# Fitting a nanobody to a Sphingomonadaceae lipoprotein

This site on a Sphingomonadaceae lipoprotein posed a mixed chemical problem. Its strands offered hydrophobic and polar side chains, while the surrounding loops carried several acids and a lysine. A binder had to cover the greasy surface without stranding those charges. All structures and binding outcomes described here were computed, and none was measured.

Target (possibly one domain of the protein): MRRLMILALMLVSCSPGGRFDATEWKNADFTGRARANMLPDFLQRHRLKGMARAEVVNFLGEPTATDKWDGADMVYVLGNDGTYFPIDNEWLLIDLDQHNRVVSFKQVKD

Starting nanobody: QVQLQESGGGLVQAGGSLRLSCAVSGSISSFKILGWYRQAPGKQREFVASIFGDGFTIYRDSVKGRFTISRDNAKNTVYLQMNSLKPEDTAVYYCNAARRRRSSSSGGNSYWGQGTQVTVSS

The two are predicted to dock like this:
């Protein structure tokens, strides 16, 4: 019992670019790359295209509050682009259809 | 009632620099997002830069690398350092402060200054 709990904690903490966790996503430091590293696992485990807006918010939290991306319906900052300079960022941009379902998404660097 | 007052605008030649200041009445640390927007004649107001409480910054692509947003919590002031200015940067520049995660353009919990004119001559 105790050894299984220790192994589970280590697996969660030791997987860079690893398993998606909604709490870690929502608490991520935007100056790091925690979201960028988790996104591939999220996309493998969940079909984002077709997902309702409310379900996206349940997984990923509220969109990033920014006016940078005037054409996107939901915007999530993923962190910086892998440099130590805080000027360049990486983003998940989501477009919704008229029924508030994800119609397309893309990952971009600025 | 929160008031924002921009200063530092003026006329400058292309390639020049200006530093805009925005003095905020009240504690700047109570706002989640501080930002700069600009509006040229006949165009819609556009995003320029923002800074979050934790120091995270976002820039419009056309100004990235030339403009730097910063804040001084002790002076309740947000700054925009504008280098390598181009005629296309000519606009009225507005300071904005928001308490909530919603976009500053949504209104409600955001505040705007009166603006300061920046004119870049060729």
């Amino acid at each position: 019992m105790r050894r299984l709990m220790i192994l589970a904690l280590m697996l969660v903490s030791c997987s860079p670019g690893g398993r998606f966790d909604a709490t870690e996503w929502k608490n991520a430091d935007f100056t790091g790359r925690a979201r960028a590293n988790m996104l591939p696992d999220f996309l493998q485990r969940h079909r984002l295209k077709g997902m309702a807006r409310a379900e996206v918010v349940n997984f990923l939290g509220e969109p990033t509050a920014t006016d940078k991306w005037d054409g996107a319906d939901m915007v999530y900052v993923l962190g910086n682009d892998g440099t130590y300079f805080p000027i360049d960022n990486e983003w998940l941009l989501i477009d919704l259809d008229q029924h508030n379902r994800v119609v397309s998404f893309k990952q971009v660097k600025d | 009632q929160v008031q924002l007052q921009e200063s530092g605008g003026g006329l400058v030649q292309a390639g020049g620099s200006l530093r805009l200041s925005c003095a905020v009445s009240g504690s700047i640390s109570s706002f989640k997002i501080l930002g700069w927007y600009r509006q040229a004649p006949g165009k819609q107001r556009e995003f320029v830069a923002s800074i979050f409480g934790d120091g995270f910054t976002i820039y419009r692509d056309s100004v990235k690398g030339r403009f730097t947003i910063s804040r001084d919590n002790a002076k309740n002031t947000v700054y925009l350092q504008m280098n390598s200015l181009k005629p296309e940067d000519t606009a009225v520049y507005y300071c904005n402060a928001a308490r909530r995660r919603r976009s500053s353009s949504s209104g409600g919990n955001s505040y705007w200054g009166q603006g300061t004119q920046v004119t870049v001559s060729s």

Numbering is sequential along each chain and follows no antibody scheme. Mutations always refer to the binder. Each variant was built on and compared with the reference, the best design so far, initially the starting nanobody.

## 1. p.Phe56Tyr + p.Ile58Phe + p.Arg101Gly

This variant should bind far less tightly than the reference. In CDR2, Phe56 had rested against target Phe30, Thr31, Val77 and Asn89, and Ile58 against target Lys68 and Trp91. In CDR3, Arg101 had hydrogen-bonded to the backbone of target Glu62. Larger side chains may have crowded the site, but no reliable pose emerged to show this.

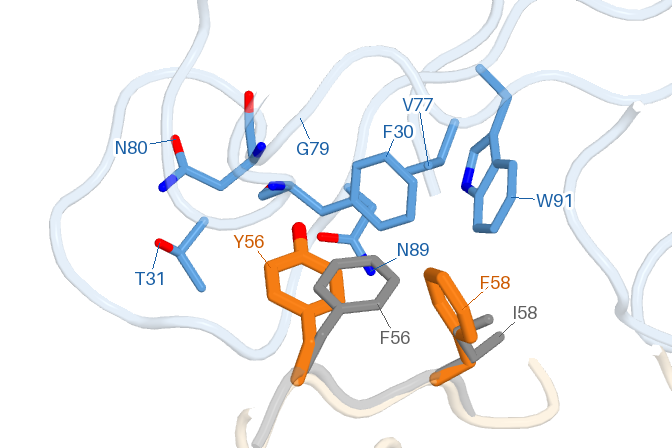
Mutations p.Phe56Tyr and p.Ile58Phe overlaid on the reference pose near target Phe30, Val77 and Trp91, with old side chains gray, new ones orange and target residues blue. These views use one predicted model apiece and draw its polar contacts as dashes; the discussion ignores those that don't recur across predictions.

## 2. p.Arg101Val + p.Ser103Arg

For this pair, predicted binding worsened sharply. Valine could not reproduce arginine's side-chain hydrogen bonding, and a long cation replaced Ser103, which had only grazed target Ala65. The complex was too uncertain to reveal any new contacts.

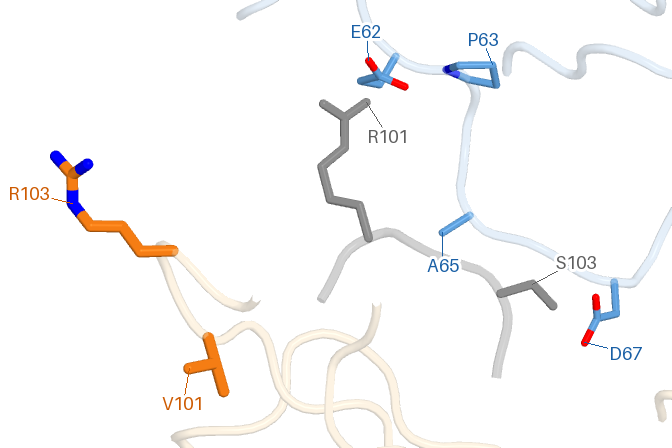
Mutations p.Arg101Val and p.Ser103Arg overlaid on the reference pose near target Glu62, Ala65 and Asp67.

## 3. p.Arg101Val + p.Ser110Thr

Computationally, this binder compared unfavorably with the reference. The hydrogen bond to target Glu62 disappeared, and Val101 found no lasting partner. Binder position 110 made no stable contact as serine or threonine. Valine was thus the likelier cause, although it was not tested alone.

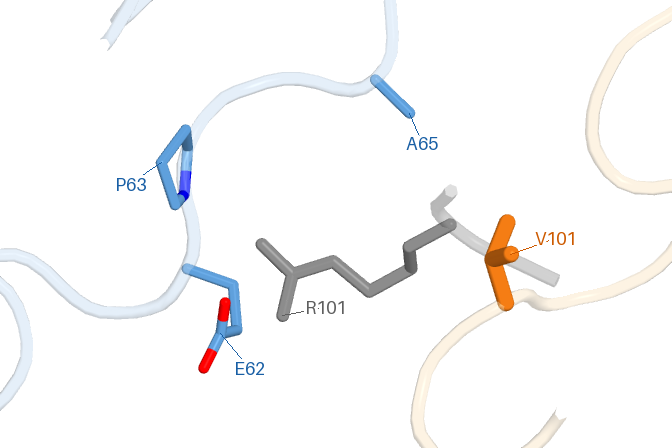
Mutation p.Arg101Val beside target Glu62, Pro63 and Ala65.

## 4. p.Thr57Ile + p.Ile58Leu + p.Arg101Val

This variant was expected to bind much more weakly, and it lacked a dependable pose. Thr57 in CDR2 had made a backbone hydrogen bond to target Asn89, which isoleucine could in principle keep. Leucine preserved the size of Ile58 but moved its branch point, possibly spoiling the fit against target Trp91.

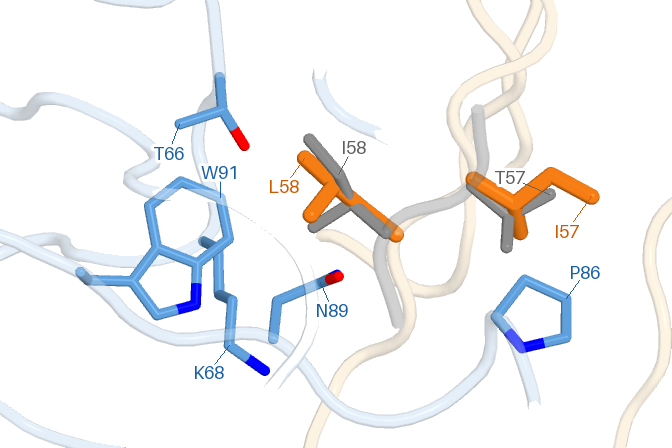
Mutations p.Ile58Leu and p.Thr57Ile overlaid on the reference pose near target Lys68, Asn89 and Trp91.

## 5. p.Lys32Gln + p.Arg101Val + p.Ser103Arg

Here, modelled binding fell steeply. Lys32 in CDR1 had no consistent contact with the target. Removing its charge did not rescue the CDR3 pair from variant 2, and the binder's placement was again unresolved.

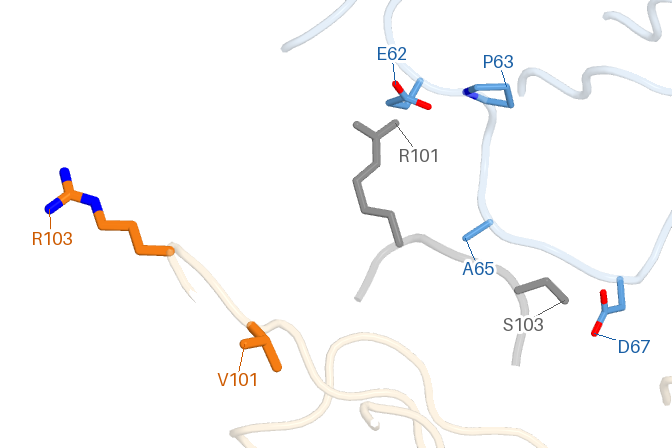
Mutations p.Ser103Arg and p.Arg101Val overlaid on the reference pose near target Glu62, Ala65 and Asp67.

## 6. p.Ile58Leu + p.Arg101Val

In the calculation, this binder fared far worse than the reference, with no credible pose. Variant 3 had carried Val101 with a milder loss. The difference suggested that Ile58's shape mattered against target Lys68 and Trp91, though that variant also carried Thr110.

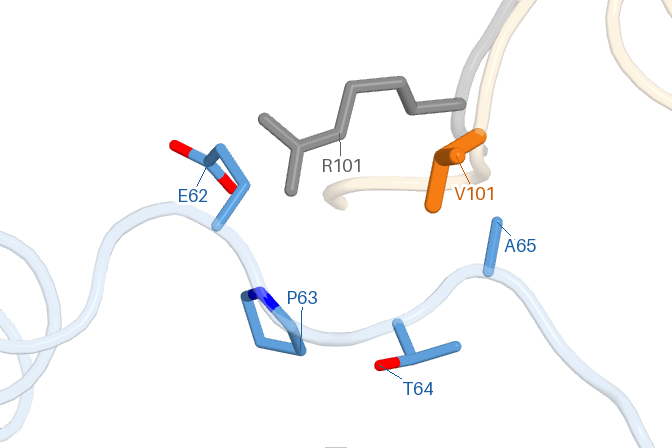
Mutation p.Arg101Val overlaid on the reference pose near target Glu62, Thr64 and Ala65.

## 7. p.Thr57Ser + p.Tyr59Phe

This variant should bind less tightly than the reference. In CDR2, Phe59 kept tyrosine's backbone hydrogen bond to target Lys68 and its packing against target Ile87. Ser57, however, lost the backbone bond to target Asn89 and merely brushed it. The smaller side chain may have held the backbone less firmly, though tyrosine's missing hydroxyl could also have contributed.

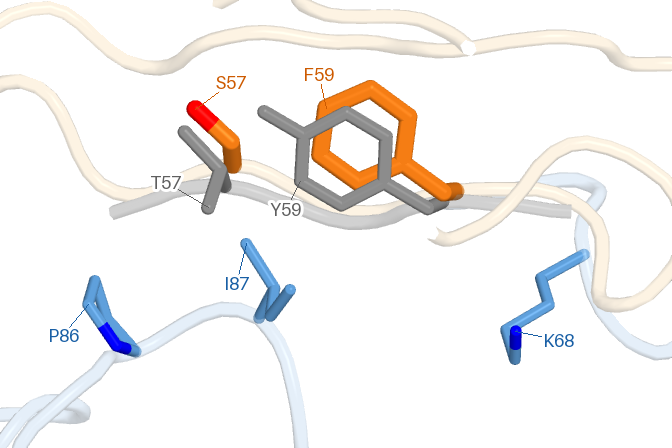
Mutations p.Tyr59Phe and p.Thr57Ser beside target Lys68, Pro86 and Ile87.

## 8. p.Phe56Leu + p.Arg101Val

The predicted consequence was a large loss of binding. Leucine kept position 56 hydrophobic but gave up the flat ring that had met target Phe30 and Val77. The milder result of variant 3 hinted that this ring mattered, but no trustworthy pose was available to confirm it.

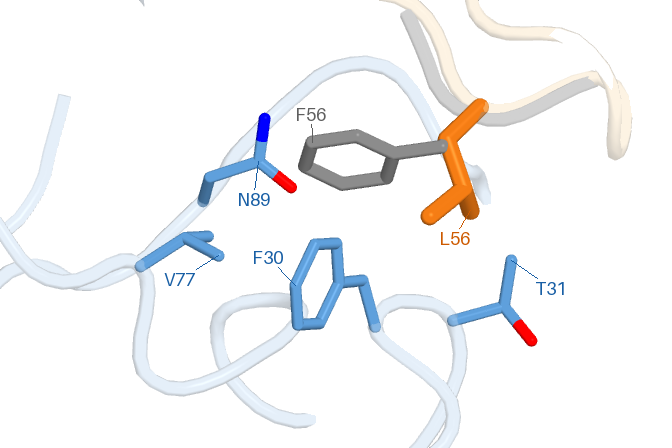
Mutation p.Phe56Leu overlaid on the reference pose near target Phe30, Thr31, Val77 and Asn89.

## 9. p.Phe52Asn + p.Thr57Ala + p.Ile58Tyr

Computationally, this binder fell well short of the reference and could not be placed reliably. Phe52 in CDR2, only lightly touching target Ala65, became polar. Position 57 shrank, and a bulky ring replaced Ile58 beside target Trp91. The loss arose with Arg101 intact, showing that CDR2 changes could suffice.

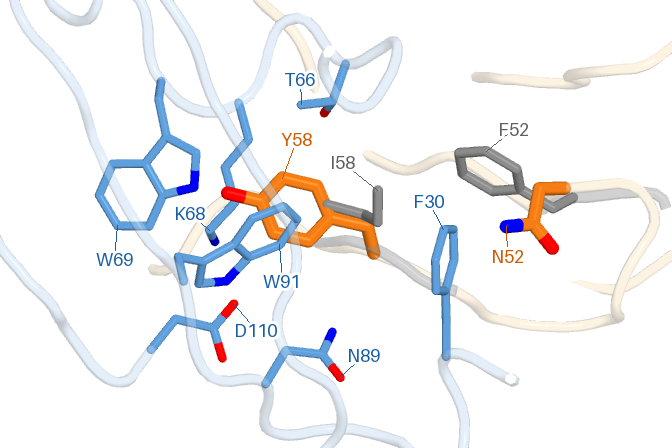
Mutations p.Ile58Tyr and p.Phe52Asn overlaid on the reference pose near target Lys68, Trp69 and Trp91.

## 10. p.Ile33Met + p.Ser103Gln + p.Ser104Arg

This variant was predicted to bind far more weakly, and its pose was uncertain. Ile33 in CDR1 and Ser103 had just skimmed target Ala65, while Ser104 in CDR3 had no regular partner. Such slight contacts did not explain the loss; altered loop shape was one possibility.

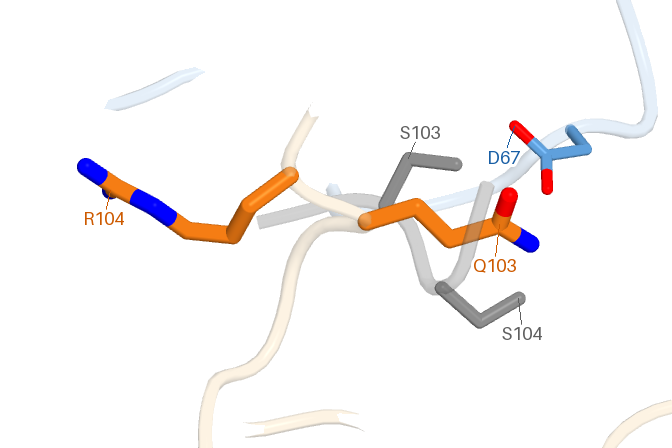
Mutations p.Ser103Gln and p.Ser104Arg overlaid on the reference pose near target Asp67.

## 11. p.Phe56Leu + p.Ile58Leu + p.Arg102Ser

For this combination, computed binding dropped heavily, leaving no convincing pose. Arg102 in CDR3 had scarcely reached target Ala65. The leucines were likelier causes because they reshaped the surface facing target Phe30 and Trp91, suggesting that hydrophobicity alone was insufficient there.

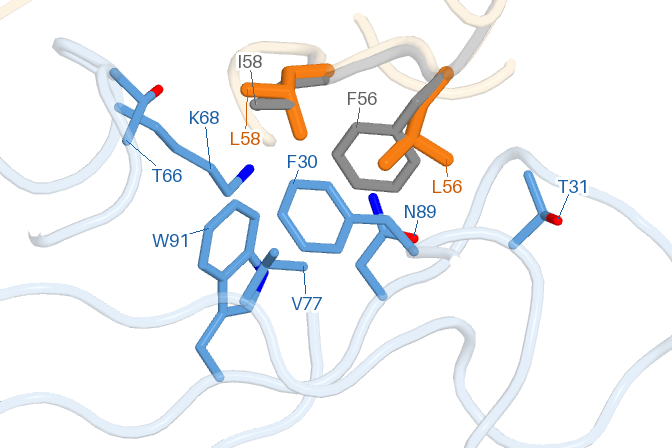
Mutations p.Phe56Leu and p.Ile58Leu overlaid on the reference pose near target Phe30, Val77, Lys68 and Trp91.

## 12. p.Phe56Leu + p.Arg101Val + p.Ser103Arg

As modelled, this binder compared very poorly with the reference. It merged variants 2 and 8, and like them it had no settled pose. Arg103 evidently did not make up for losing both the ring at target Phe30 and the arginine at target Glu62.

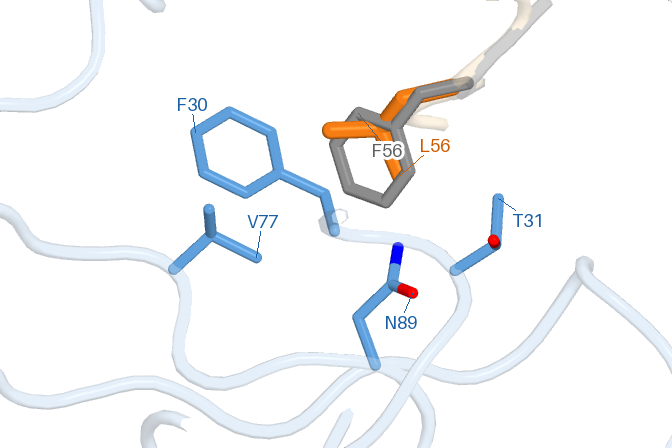
Mutation p.Phe56Leu overlaid on the reference pose near target Phe30, Thr31, Val77 and Asn89.

## 13. p.Phe56His + p.Tyr59Trp + p.Ser104Asp

This variant should bind much less tightly than the reference. Histidine offered a smaller, more polar ring to target Phe30 and Val77, tryptophan enlarged the residue lying on target Ile87, and aspartate added negative charge opposite an acid-rich site. Any of these could have hurt, and the unresolved complex did not distinguish them.

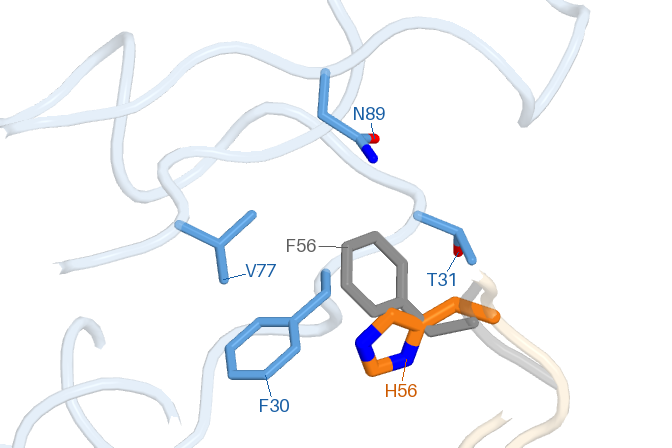
Mutation p.Phe56His overlaid on the reference pose near target Phe30, Thr31, Val77 and Asn89.

## 14. p.Phe56Ile + p.Ser105Arg

The expected effect was a severe decline in binding. Ser105 in CDR3 had made only glancing contact with target Asp67. Arginine might have paired with that acid, but no reliable pose supported this. Isoleucine, like leucine, may have covered target Phe30 and Val77 less well than phenylalanine.

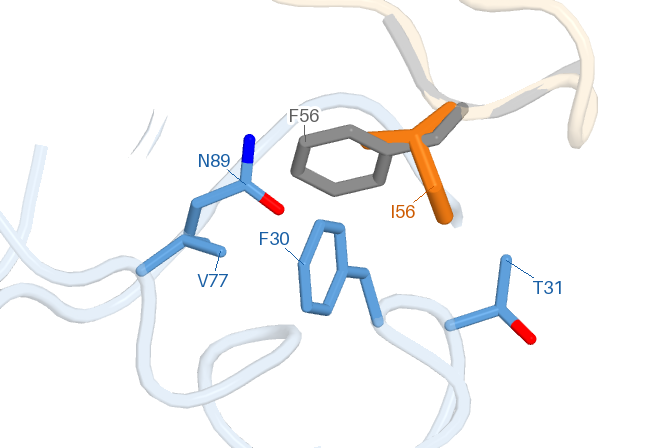
Mutation p.Phe56Ile overlaid on the reference pose near target Phe30, Thr31, Val77 and Asn89.

## 15. p.Phe52Tyr + p.Ile58Val + p.Ser104Trp

Computationally, this binder did much worse than the reference, and its placement was doubtful. Valine kept isoleucine's branching but was a carbon shorter, perhaps leaving a gap at target Lys68 and Trp91. The added hydroxyl at position 52 and bulk at 104 prevented a clean attribution.

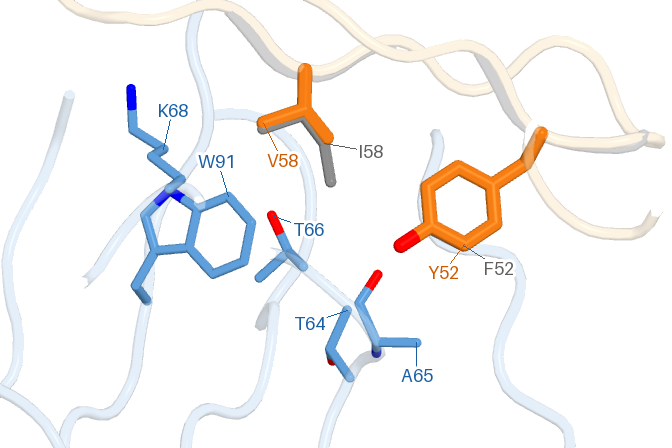
Mutations p.Ile58Val and p.Phe52Tyr overlaid on the reference pose near target Ala65, Lys68 and Trp91.

## 16. p.Asp54Ser + p.Thr57Leu

This variant should bind more tightly than the reference. Asp54 in CDR2 had sat close to target Asp29, whereas neutral Ser54 made no persistent contact, plausibly relieving a repulsion. Leu57 kept the backbone hydrogen bond to target Asn89, showing that it did not require threonine. Neither mutation was tested alone, and both were carried forward as the new reference.

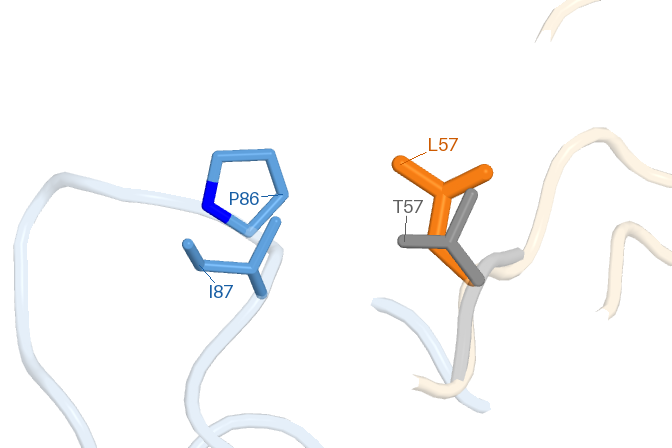
Mutation p.Thr57Leu beside target Pro86 and Ile87.

## 17. p.Leu34Met + p.Gly53Ser + p.Arg101Pro

With these mutations, predicted binding improved over variant 16, and this design became the reference. Positions 34 in CDR1 and 53 in CDR2 had no stable target contact before or after. Arg101 had by now come to rest against target Ala65, and Pro101 gave that up, so arginine was dispensable in this background. The contacts did not explain the gain. Proline and serine may have restricted the loops to suitable shapes.

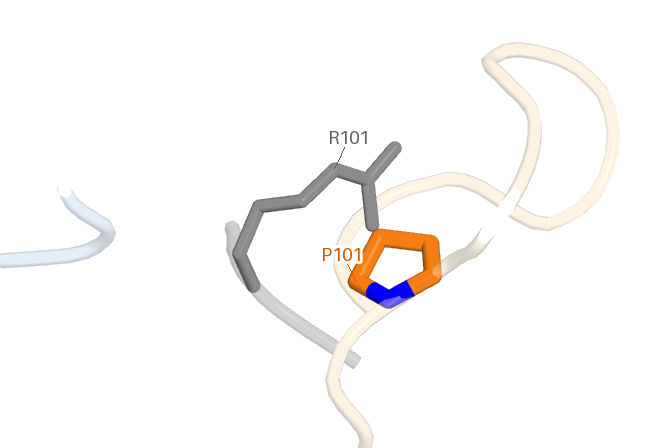
Mutation p.Arg101Pro, with the previous binder overlaid on the new pose and no target residue near enough to draw.

## What this target wants from a binder

The best design carried p.Leu34Met + p.Gly53Ser + p.Asp54Ser + p.Thr57Leu + p.Arg101Pro. It was predicted to bind far better than the starting nanobody, with moderate confidence in its interface.

Final nanobody: QVQLQESGGGLVQAGGSLRLSCAVSGSISSFKIMGWYRQAPGKQREFVASIFSSGFLIYRDSVKGRFTISRDNAKNTVYLQMNSLKPEDTAVYYCNAARRPRSSSSGGNSYWGQGTQVTVSS

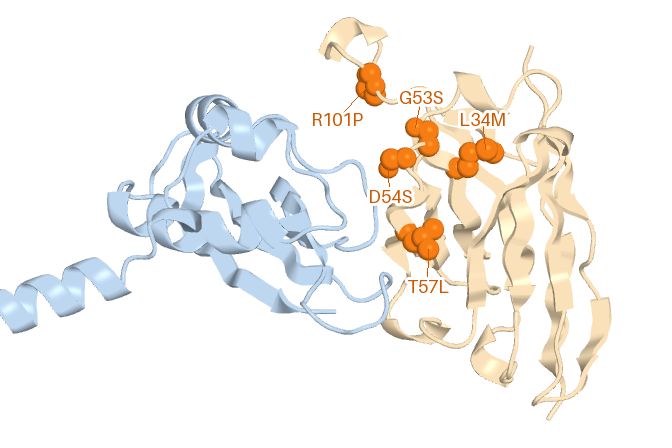
The final complex, with the target pale blue, the binder pale orange and the changed side chains as orange spheres.

The predictions favored an interface carried by CDR2 and the framework. In CDR2, they favored a nonpolar ring, Phe56, against target Phe30, Val77 and Asn89, and branched Ile58 against target Lys68 and Trp91. Leu57 and Tyr59 supplied backbone hydrogen bonds to target Asn89 and Lys68, respectively, with the aromatic Tyr59 also covering target Ile87.

The framework residues, never mutated, met the charged loops. Tyr37 hydrogen-bonded to target Asp67, and Phe47 lay against target Asp67 and Lys68. Asp61 formed a salt bridge with target Lys68, despite sitting near the like-charged target Asp110. Lys64 paired with target Asp88 and Asp110 and packed against target Ile87.

Although mutations were only tested in combination, the predictions favored a neutral residue at binder position 54, near target Asp29, and accepted proline at 101. They argued against replacing Phe56 or Ile58 even conservatively, shrinking position 57, using valine at 101, or adding bulk to the CDR3 serines at 103 to 105.